# Side-chain swaps in a minibinder against a DUF6673 protein

The target was a DUF6673 domain-containing protein from Lachnospiraceae.

Target sequence: MVIHGICLDFALYNADKDTKEKYFRELEKMQHLLKNVPHGNEQEKNKYLCDSIKQMFDSIFGEGAGVEVCGEENDLLLHMDAYEQLVNEQIRQQEQYNGIMERLGSMRKRK

Starting binder sequence: EIEAILPRLKAQPPENAVRIALLLIEYIADDDDIEKILKALLEKFKDSDDYPILQFAYLTFKGIRYIKKEKKN

Structure prediction before any mutation:
Amino acid sequence: MVIHGICLDFALYNADKDTKEKYFRELEKMQHLLKNVPHGNEQEKNKYLCDSIKQMFDSIFGEGAGVEVCGEENDLLLHMDAYEQLVNEQIRQQEQYNGIMERLGSMRKRK
Amino acid sequence: EIEAILPRLKAQPPENAVRIALLLIEYIADDDDIEKILKALLEKFKDSDDYPILQFAYLTFKGIRYIKKEKKN
Repeated sequence: MVIHGICLDFALYNADKDTKEKYFRELEKMQHLLKNVPHGNEQEKNKYLCDSIKQMFDSIFGEGAGVEVCGEENDLLLHMDAYEQLVNEQIRQQEQYNGIMERLGSMRKRK
Repeated sequence: EIEAILPRLKAQPPENAVRIALLLIEYIADDDDIEKILKALLEKFKDSDDYPILQFAYLTFKGIRYIKKEKKN
């Protein structure tokens, strides 16, 4: 996939890679990190979110990936847009996989 | 109960409502109830400085919900 002109290897259903396990672990970590958002200062809050998003990209795609995708500055809109694209791509790949499996009838997750 | 919780959250200042909601989500087992809380706060506080935190939380929740559907096996 490509986010902000950066090519990222985000194939959740590639059996030769651990991308899915890394992404699922990092997303659960993001939910935990929300409890530690700083009080009162908008700049501190924005930096915290930006740092969290950079760390997620680094953990999944390698050190420096967060800066490559989101820049060095704490531009909240760039970071949130990158995070939104990543989460939407997860959902798109899961829905695409489920659609293929349903059509083939060989591996379908029942309700 | 979600109907008892929402009026109390909406009556709070935005920063408090967000923090309380994020803590409560850990104790709520029903993902539909979690989504109702997050959507209600996103509507109520869309002009708040804390709106990005709510958007982040909602994106994270959406991703987690899809993970849960697969991690059952």

Every structure and outcome here came from computational prediction, and none was measured in a lab.

## Design 1

The starting binder received Glu15Asp, Glu26Asp and Phe56Ile. The predicted effect was positive, and this design became the parent, the base for subsequent swaps. On binder helix 4, Ile56 kept phenylalanine's hydrophobic contacts with target Met30, Leu34, Leu49, Met80 and Tyr83, but no longer reached target Ile53. On helix 2, Asp26 preserved the salt bridge to target Lys35, while Asp15 let go of target His39 and Lys45. A smaller branched side chain may have suited the hydrophobic pocket, though no swap was tested alone.

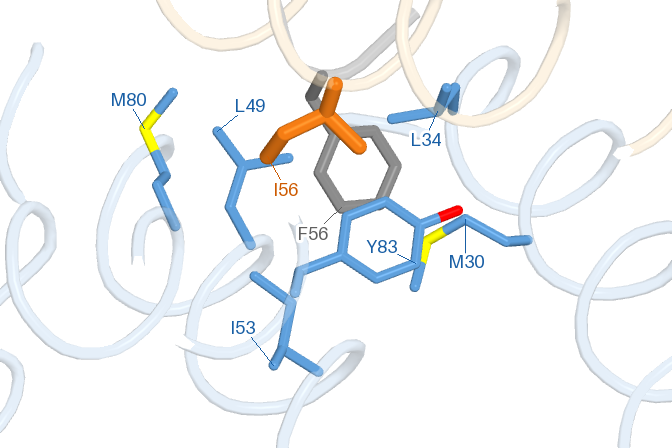
Phe56Ile among target Met30, Leu34, Leu49, Ile53, Met80 and Tyr83, with the old side chain gray, the new one orange and target residues blue. These views use one predicted model apiece and draw its polar contacts as dashes; a bond that most other predictions lack is treated as absent in the text.

## Design 2

Ser48Thr and Lys62Arg had a neutral predicted effect, so the parent stayed. Binder position 48, in a loop, had no stable contact with the target in either form. On helix 4, Lys62 had rested against target Ile91, whereas arginine kept the charge and only grazed Asn88 and Ile91.

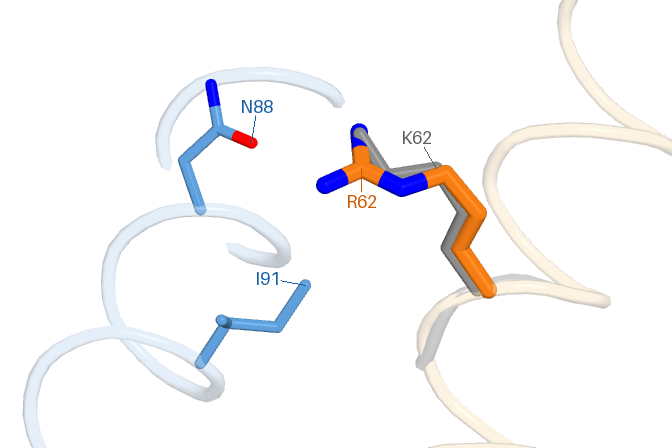
Lys62Arg beside target Asn88 and Ile91.

## Design 3

For Ile53Gln, Thr60Lys and Glu70Asp, the predicted effect was strongly negative, and none was kept. Binder Thr60 had nestled against target Leu27, Met30 and Gln31 while hydrogen bonding to Tyr83. Lysine bonded to Gln31, but lost Met30 and held Tyr83 only through a backbone hydrogen bond. Binder Gln53 lost target Leu49, and the shorter Asp70 lost the salt bridge to target Lys20. Placing long polar side chains against hydrophobic surface probably contributed.

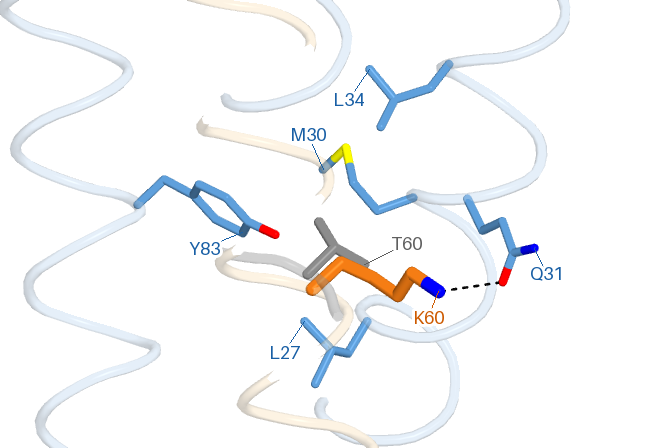
Thr60Lys with target Leu27, Met30, Gln31, Leu34 and Tyr83.

## Design 4

Asp49Tyr, Gln55Ile and Thr60Tyr gave a negative predicted effect and were dropped. Tyr49 removed a like-charge pairing between the binder's loop and target Glu42, and Ile55 still touched target Met80. Tyr60, like lysine before it, bonded to target Gln31 but gave up Met30 and the side-chain hydrogen bond to Tyr83. Nearby binder Ile64 lost target Leu27 and Gln31, suggesting that the ring was too bulky here.

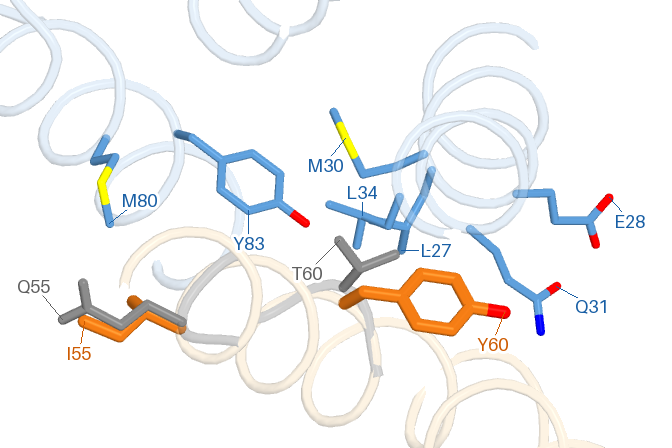
Thr60Tyr and Gln55Ile with target Leu27, Met30, Gln31, Met80 and Tyr83.

## Design 5

The predicted effect of Ile53Leu, Ile56Val and Leu59Phe was negative, leaving the parent unchanged. Binder Leu53 lost target Leu49, and the shorter Val56 lost target Met30. Phe59 met the same target residues as leucine, Tyr83 and Glu84. Thinner hydrophobic packing may have outweighed the links that binder Asp15 formed with target His39 and Lys45.

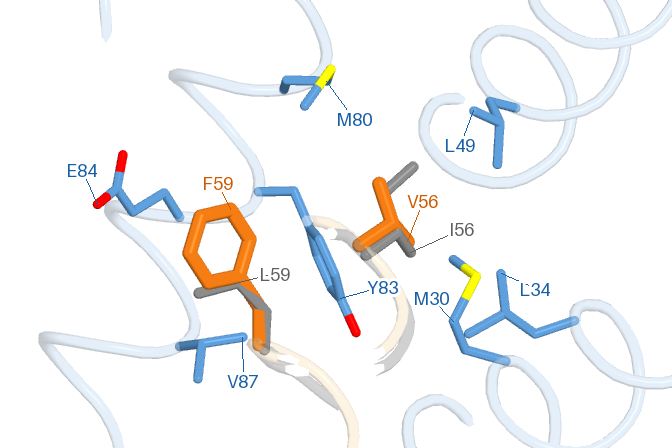
Ile56Val and Leu59Phe with target Met30, Leu49, Met80, Tyr83 and Glu84.

## Design 6

This design combined Arg19Gln, Ile25Val and Leu59Tyr; its predicted effect was negative, and it was set aside. On binder helix 2, Gln19 still touched target His39 but lacked arginine's hydrogen bond, while position 25 remained at the fringe near target Gln31. Binder Tyr59 traded target Tyr83 for Val87, and binder Ile53 lost target Leu49. Any of these losses could have mattered.

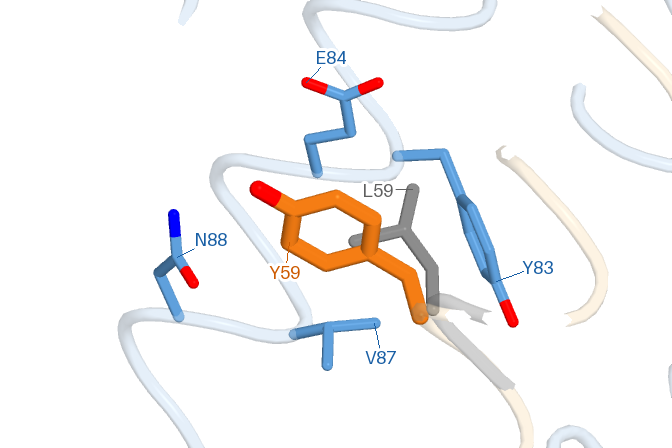
Leu59Tyr beside target Tyr83, Glu84, Val87 and Asn88.

## Design 7

With Asp26Trp, Gln55Asn and Lys62Leu, the predicted effect was strongly negative, and the parent stood. Binder Trp26 lay against target His32 and Lys35, but a neutral ring could not replace aspartate's salt bridge to that lysine. Asn55 retained target Met80, while Leu62 only brushed target Ile91. The lost charge pair was a plausible cause, though it was not isolated.

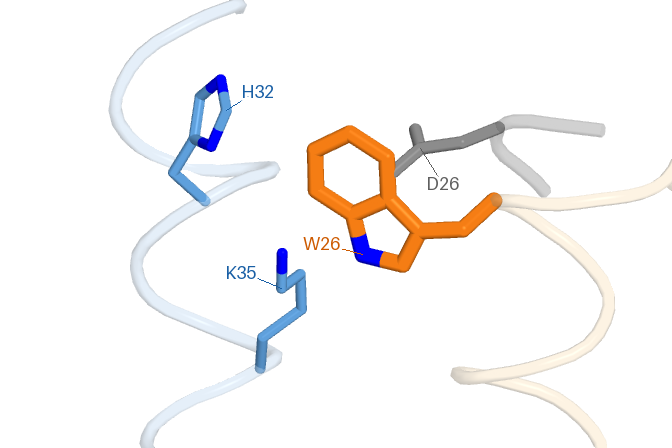
Asp26Trp beside target His32 and Lys35.

## Design 8

Pro52Tyr and Tyr66Leu were neutral in predicted effect and were not carried forward. Binder Tyr52 added target Leu77 to proline's contacts with Leu76 and Met80. Binder Leu66 kept target Ile91, lost Glu95 and gained a backbone hydrogen bond to Gln94. Either the tyrosine's bond to Glu95 mattered little or the gains offset it.

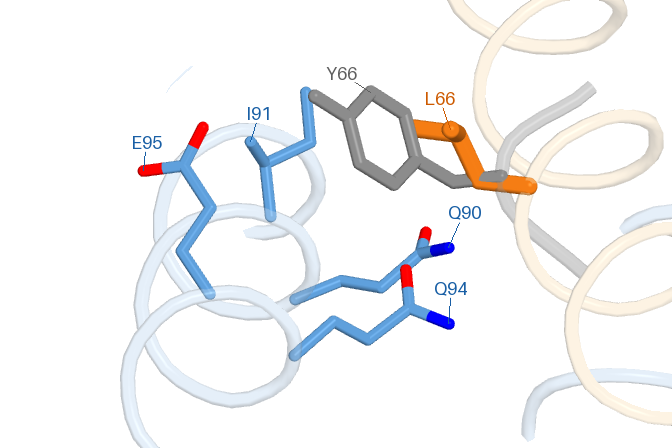
Tyr66Leu with target Gln90, Ile91, Gln94 and Glu95.

## Design 9

Asp50Glu, Pro52Asn and Gly63Gln produced a strongly negative predicted effect and were discarded. Binder Glu50 kept the salt bridge to target Lys45, and Asn52 kept target Leu76 and Met80. Gln63 reached target Leu27, Val87 and Ile91 and bonded to Gln90, while binder Tyr66 lost target Glu95. The contacts did not readily explain so large a drop; perhaps glycine had let the helix sit closer to the target.

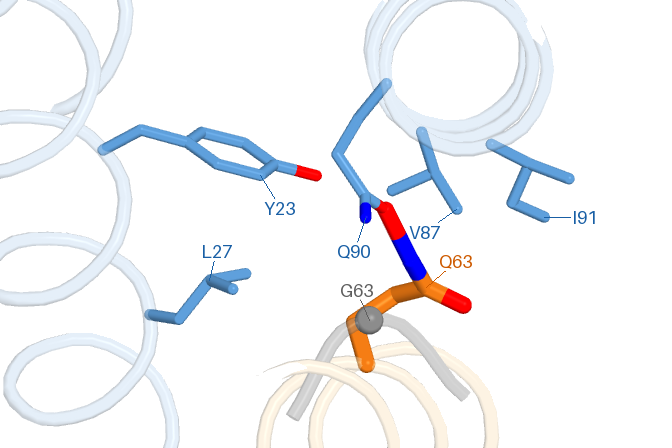
Gly63Gln among target Tyr23, Leu27, Val87, Gln90 and Ile91.

## Design 10

For Val18Ile, Leu22Gly and Tyr66Gln, the predicted effect was positive, making this the new parent. On binder helix 2, the longer Ile18 reached target Val37, while Gly22 surrendered most of leucine's contact with target Leu34 and Lys35. Gln66 lay against target Ile91 and Gln94, leaving Glu95. Elsewhere, binder Asp15 paired with target Lys45, and Ile56 lost target Met30 and Leu34. Redistributing bulk along helix 2 may have reseated the binder, but the credit belonged to the swaps together.

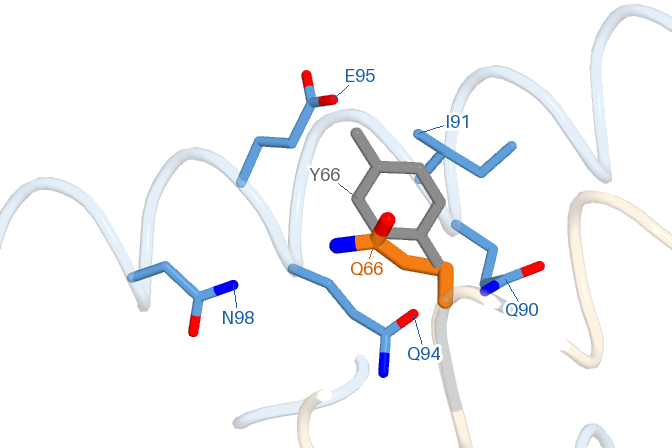
Tyr66Gln with target Gln90, Ile91, Gln94, Glu95 and Asn98.

## Design 11

Arg19Ile, Asp50Ser and Ile64Met came out neutral in predicted effect, so the parent remained. Binder Ile19 lost arginine's hydrogen bonds to target His39 and the backbone of Val37 and Pro38. Ser50 replaced a salt bridge to target Lys45 with a hydrogen bond, but binder Asp49 took over the charge pairing and no longer sat close to target Glu42. That shift, with Met64's added contact to target Glu28, may have balanced the losses.

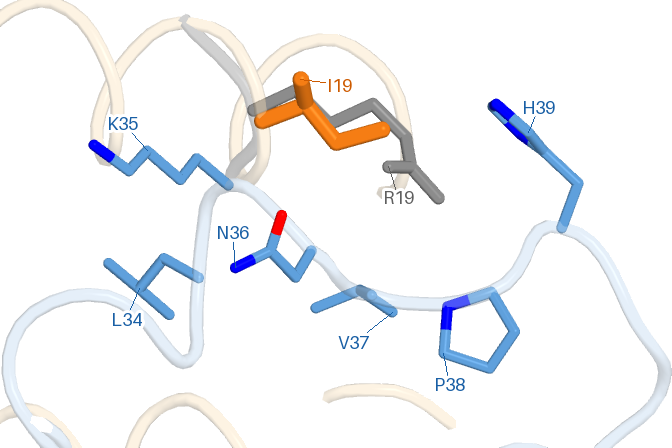
Arg19Ile beside target Leu34, Lys35, Val37, Pro38 and His39.

## Design 12

The predicted effect of Pro52Ala, Ala57Leu and Glu70Arg was strongly negative, and the swaps were dropped. Binder Ala52 lost target Leu76, and the larger Leu57 found no partner beyond target Leu34. Arg70 gave up glutamate's hydrogen bonds to target Tyr13 and Gln94 and brought a positive charge near Lys20. Repulsion there was a likely contributor.

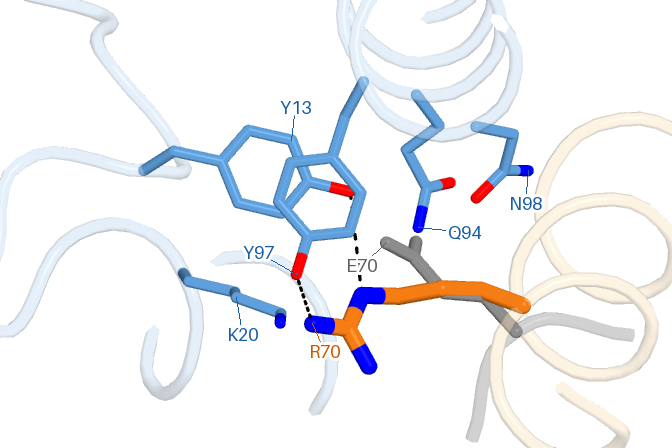
Glu70Arg with target Tyr13, Lys20, Gln94 and Tyr97.

## Design 13

Ile56Arg, Leu59Met and Ile67Leu had a strongly negative predicted effect, and the parent was retained. The variant could not be placed reliably on the target, so its contacts were unknown. In the parent, Ile56 had sat among target Leu33, Leu49, Met80 and Tyr83, Leu59 against target Tyr83, Glu84 and Val87, and Ile67 against target Phe24. Burying arginine's charge was the likeliest problem, since the other swaps were conservative.

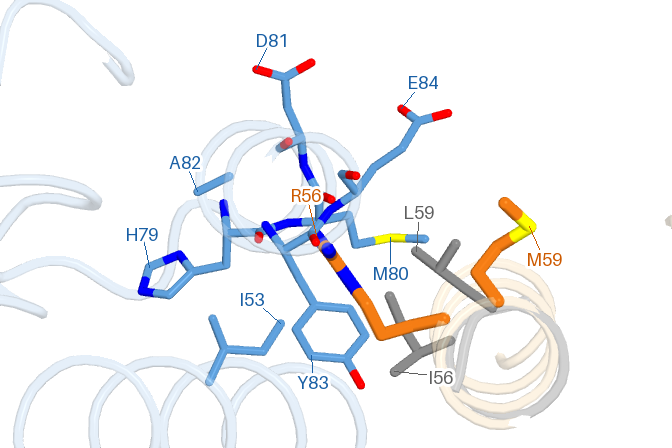
Ile56Arg and Leu59Met laid onto the parent's pose, near target Ile53, Met80, Tyr83 and Glu84.

## Design 14

Ser48Thr and Lys62Arg recurred on the current parent, with a neutral predicted effect, and were not adopted. Binder position 48 still had no lasting partner. Arg62 met target Ile91 more fully than lysine had, without evident benefit.

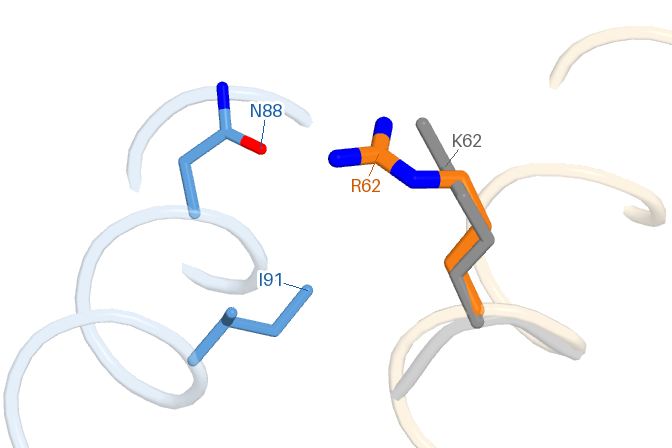
Lys62Arg next to target Asn88 and Ile91.

## Design 15

With Leu23Ile, Asp50Glu and Thr60Tyr, the predicted effect was strongly negative, so the parent stayed. Binder Ile23 kept target Lys35, and Glu50 kept target Lys45, although binder Asp15 lost its bridge to Lys45. Tyr60 retained target Met30 this time, but again had only a backbone bond to Tyr83. Every replacement of Thr60 had lost that side-chain hydrogen bond, suggesting that it mattered. Still, Asp50Glu had also appeared in design 9 and could not be cleared.

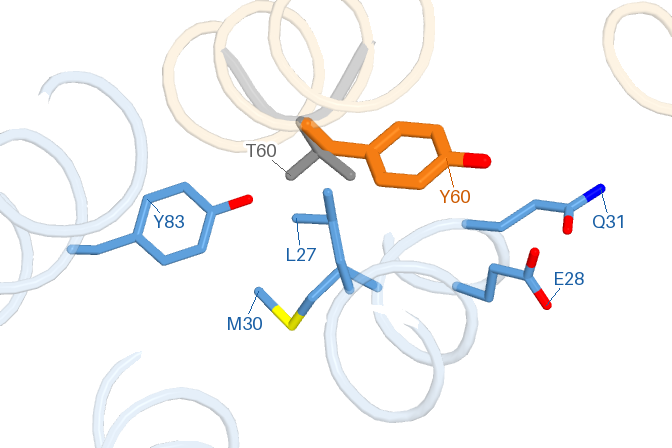
Thr60Tyr with target Leu27, Glu28, Met30, Gln31 and Tyr83.

## Design 16

Ile53Ala and Ile64Gln gave a positive predicted effect, and both passed into the new parent. Binder Ala53 shed target Val37 and Tyr48 but held Leu49, which glutamine and leucine at this position had lost. Neighboring Leu54 now reached target Leu34. Binder Gln64 stayed against target Leu27 and turned a packing contact with Gln31 into a hydrogen bond. Its amide plausibly suited this partly polar edge, though the swaps were not separated.

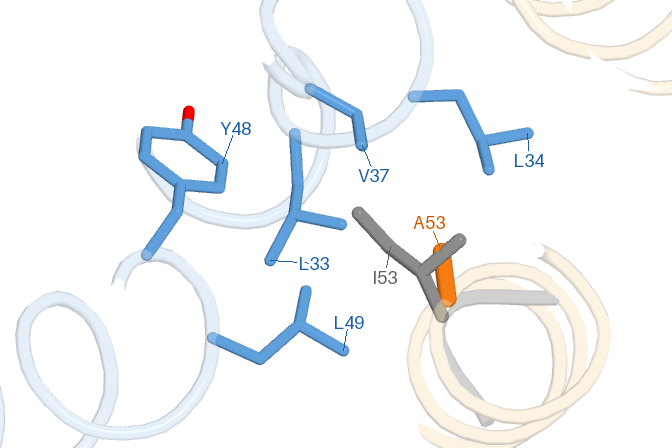
Ile53Ala among target Leu33, Leu34, Val37, Tyr48 and Leu49.

## Design 17

Arg19Ile was paired with Gly22Gln; the predicted effect was negative, and neither was kept. Binder Ile19 lost arginine's hold on the target loop from Val37 to His39. Gln22 touched target Lys35 and bonded to the backbone of Gln31, while binder Ile18 shifted from target Val37 to Leu34. Because design 11 had tolerated Arg19Ile, the cause may have been added bulk at position 22 or the absence of compensating changes.

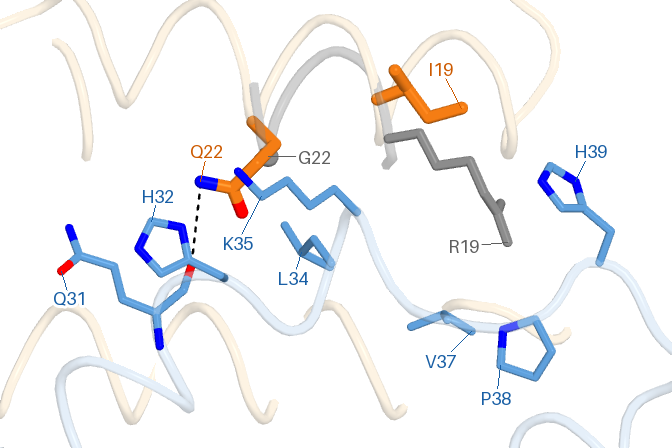
Arg19Ile and Gly22Gln with target Gln31, Lys35, Val37, Pro38 and His39.

## Design 18

The predicted effect of Gln55Lys, Lys62Arg and Glu70Asn was neutral, leaving the parent in place. Binder Lys55 kept target Met80, and Arg62 hydrogen bonded to target Asn88. Asn70 lost the salt bridge to target Lys20 but bonded to Tyr13, Asn98 and the backbone of Gln94, which may have compensated.

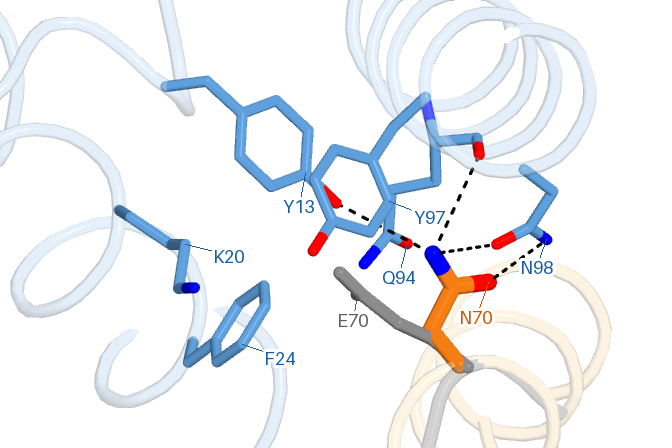
Glu70Asn with target Tyr13, Lys20, Gln94 and Asn98.

## Design 19

Leu54Phe and Glu70Asn had a neutral predicted effect and were not retained. Binder Phe54 rested on target Leu34, as leucine had. Asn70 lost target Tyr13 and Lys20 but bonded to Asn98 and the backbone of Gln94, again suggesting that this position did not require a negative charge.

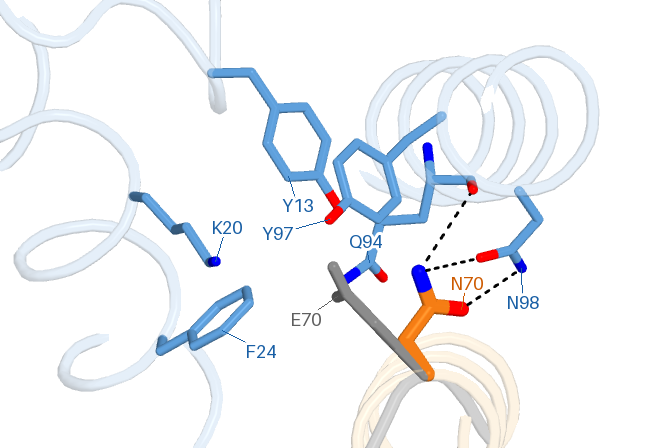
Glu70Asn near target Tyr13, Lys20, Phe24, Gln94 and Asn98.

## The final binder

Design 16 was the best overall, carrying Glu15Asp, Val18Ile, Leu22Gly, Glu26Asp, Ile53Ala, Phe56Ile, Ile64Gln and Tyr66Gln. Their combined predicted effect relative to the start was strongly positive, and the interface was modelled with confidence.

Final binder sequence: EIEAILPRLKAQPPDNAIRIAGLLIDYIADDDDIEKILKALLEKFKDSDDYPALQIAYLTFKGQRQIKKEKKN

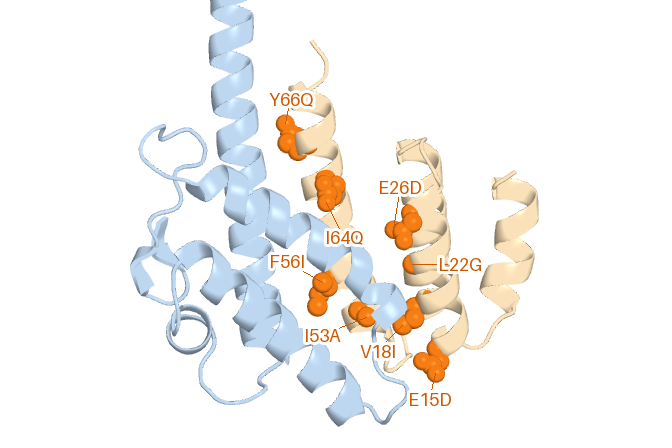
The whole final complex, with the target pale blue, the binder pale orange and side chains that differ from the start as orange spheres.

## What this target wants from a binder

The predictions favored an interface carried by binder helix 4, although grouped swaps made each positional preference an inference. At its center, they favored hydrophobic Ile56 against target Leu49, Met80 and Tyr83, with Leu59 alongside and a compact Thr60 hydrogen bonding to target Tyr83. Small residues at binder positions 53, 57 and 63 accompanied the best results, as did glutamines at 64 and 66, facing target Gln31 and Gln94. Position 70 accepted glutamate or asparagine as a hydrogen-bonding partner.

Around that core, the favored binder placed Ile18 on target Val37, Arg19 along the target's His39 loop and glycine at 22. Its aspartates met the target's lysines, Asp26 pairing with Lys35, and Asp15 and Asp50 with Lys45. Conservative swaps at binder positions 48 and 62 made little difference.

The predictions disfavored designs with a charge at binder position 56, a large side chain at 60 or 63, an aromatic ring at 59, no acid at 26, or a positive residue at 70 beside target Lys20.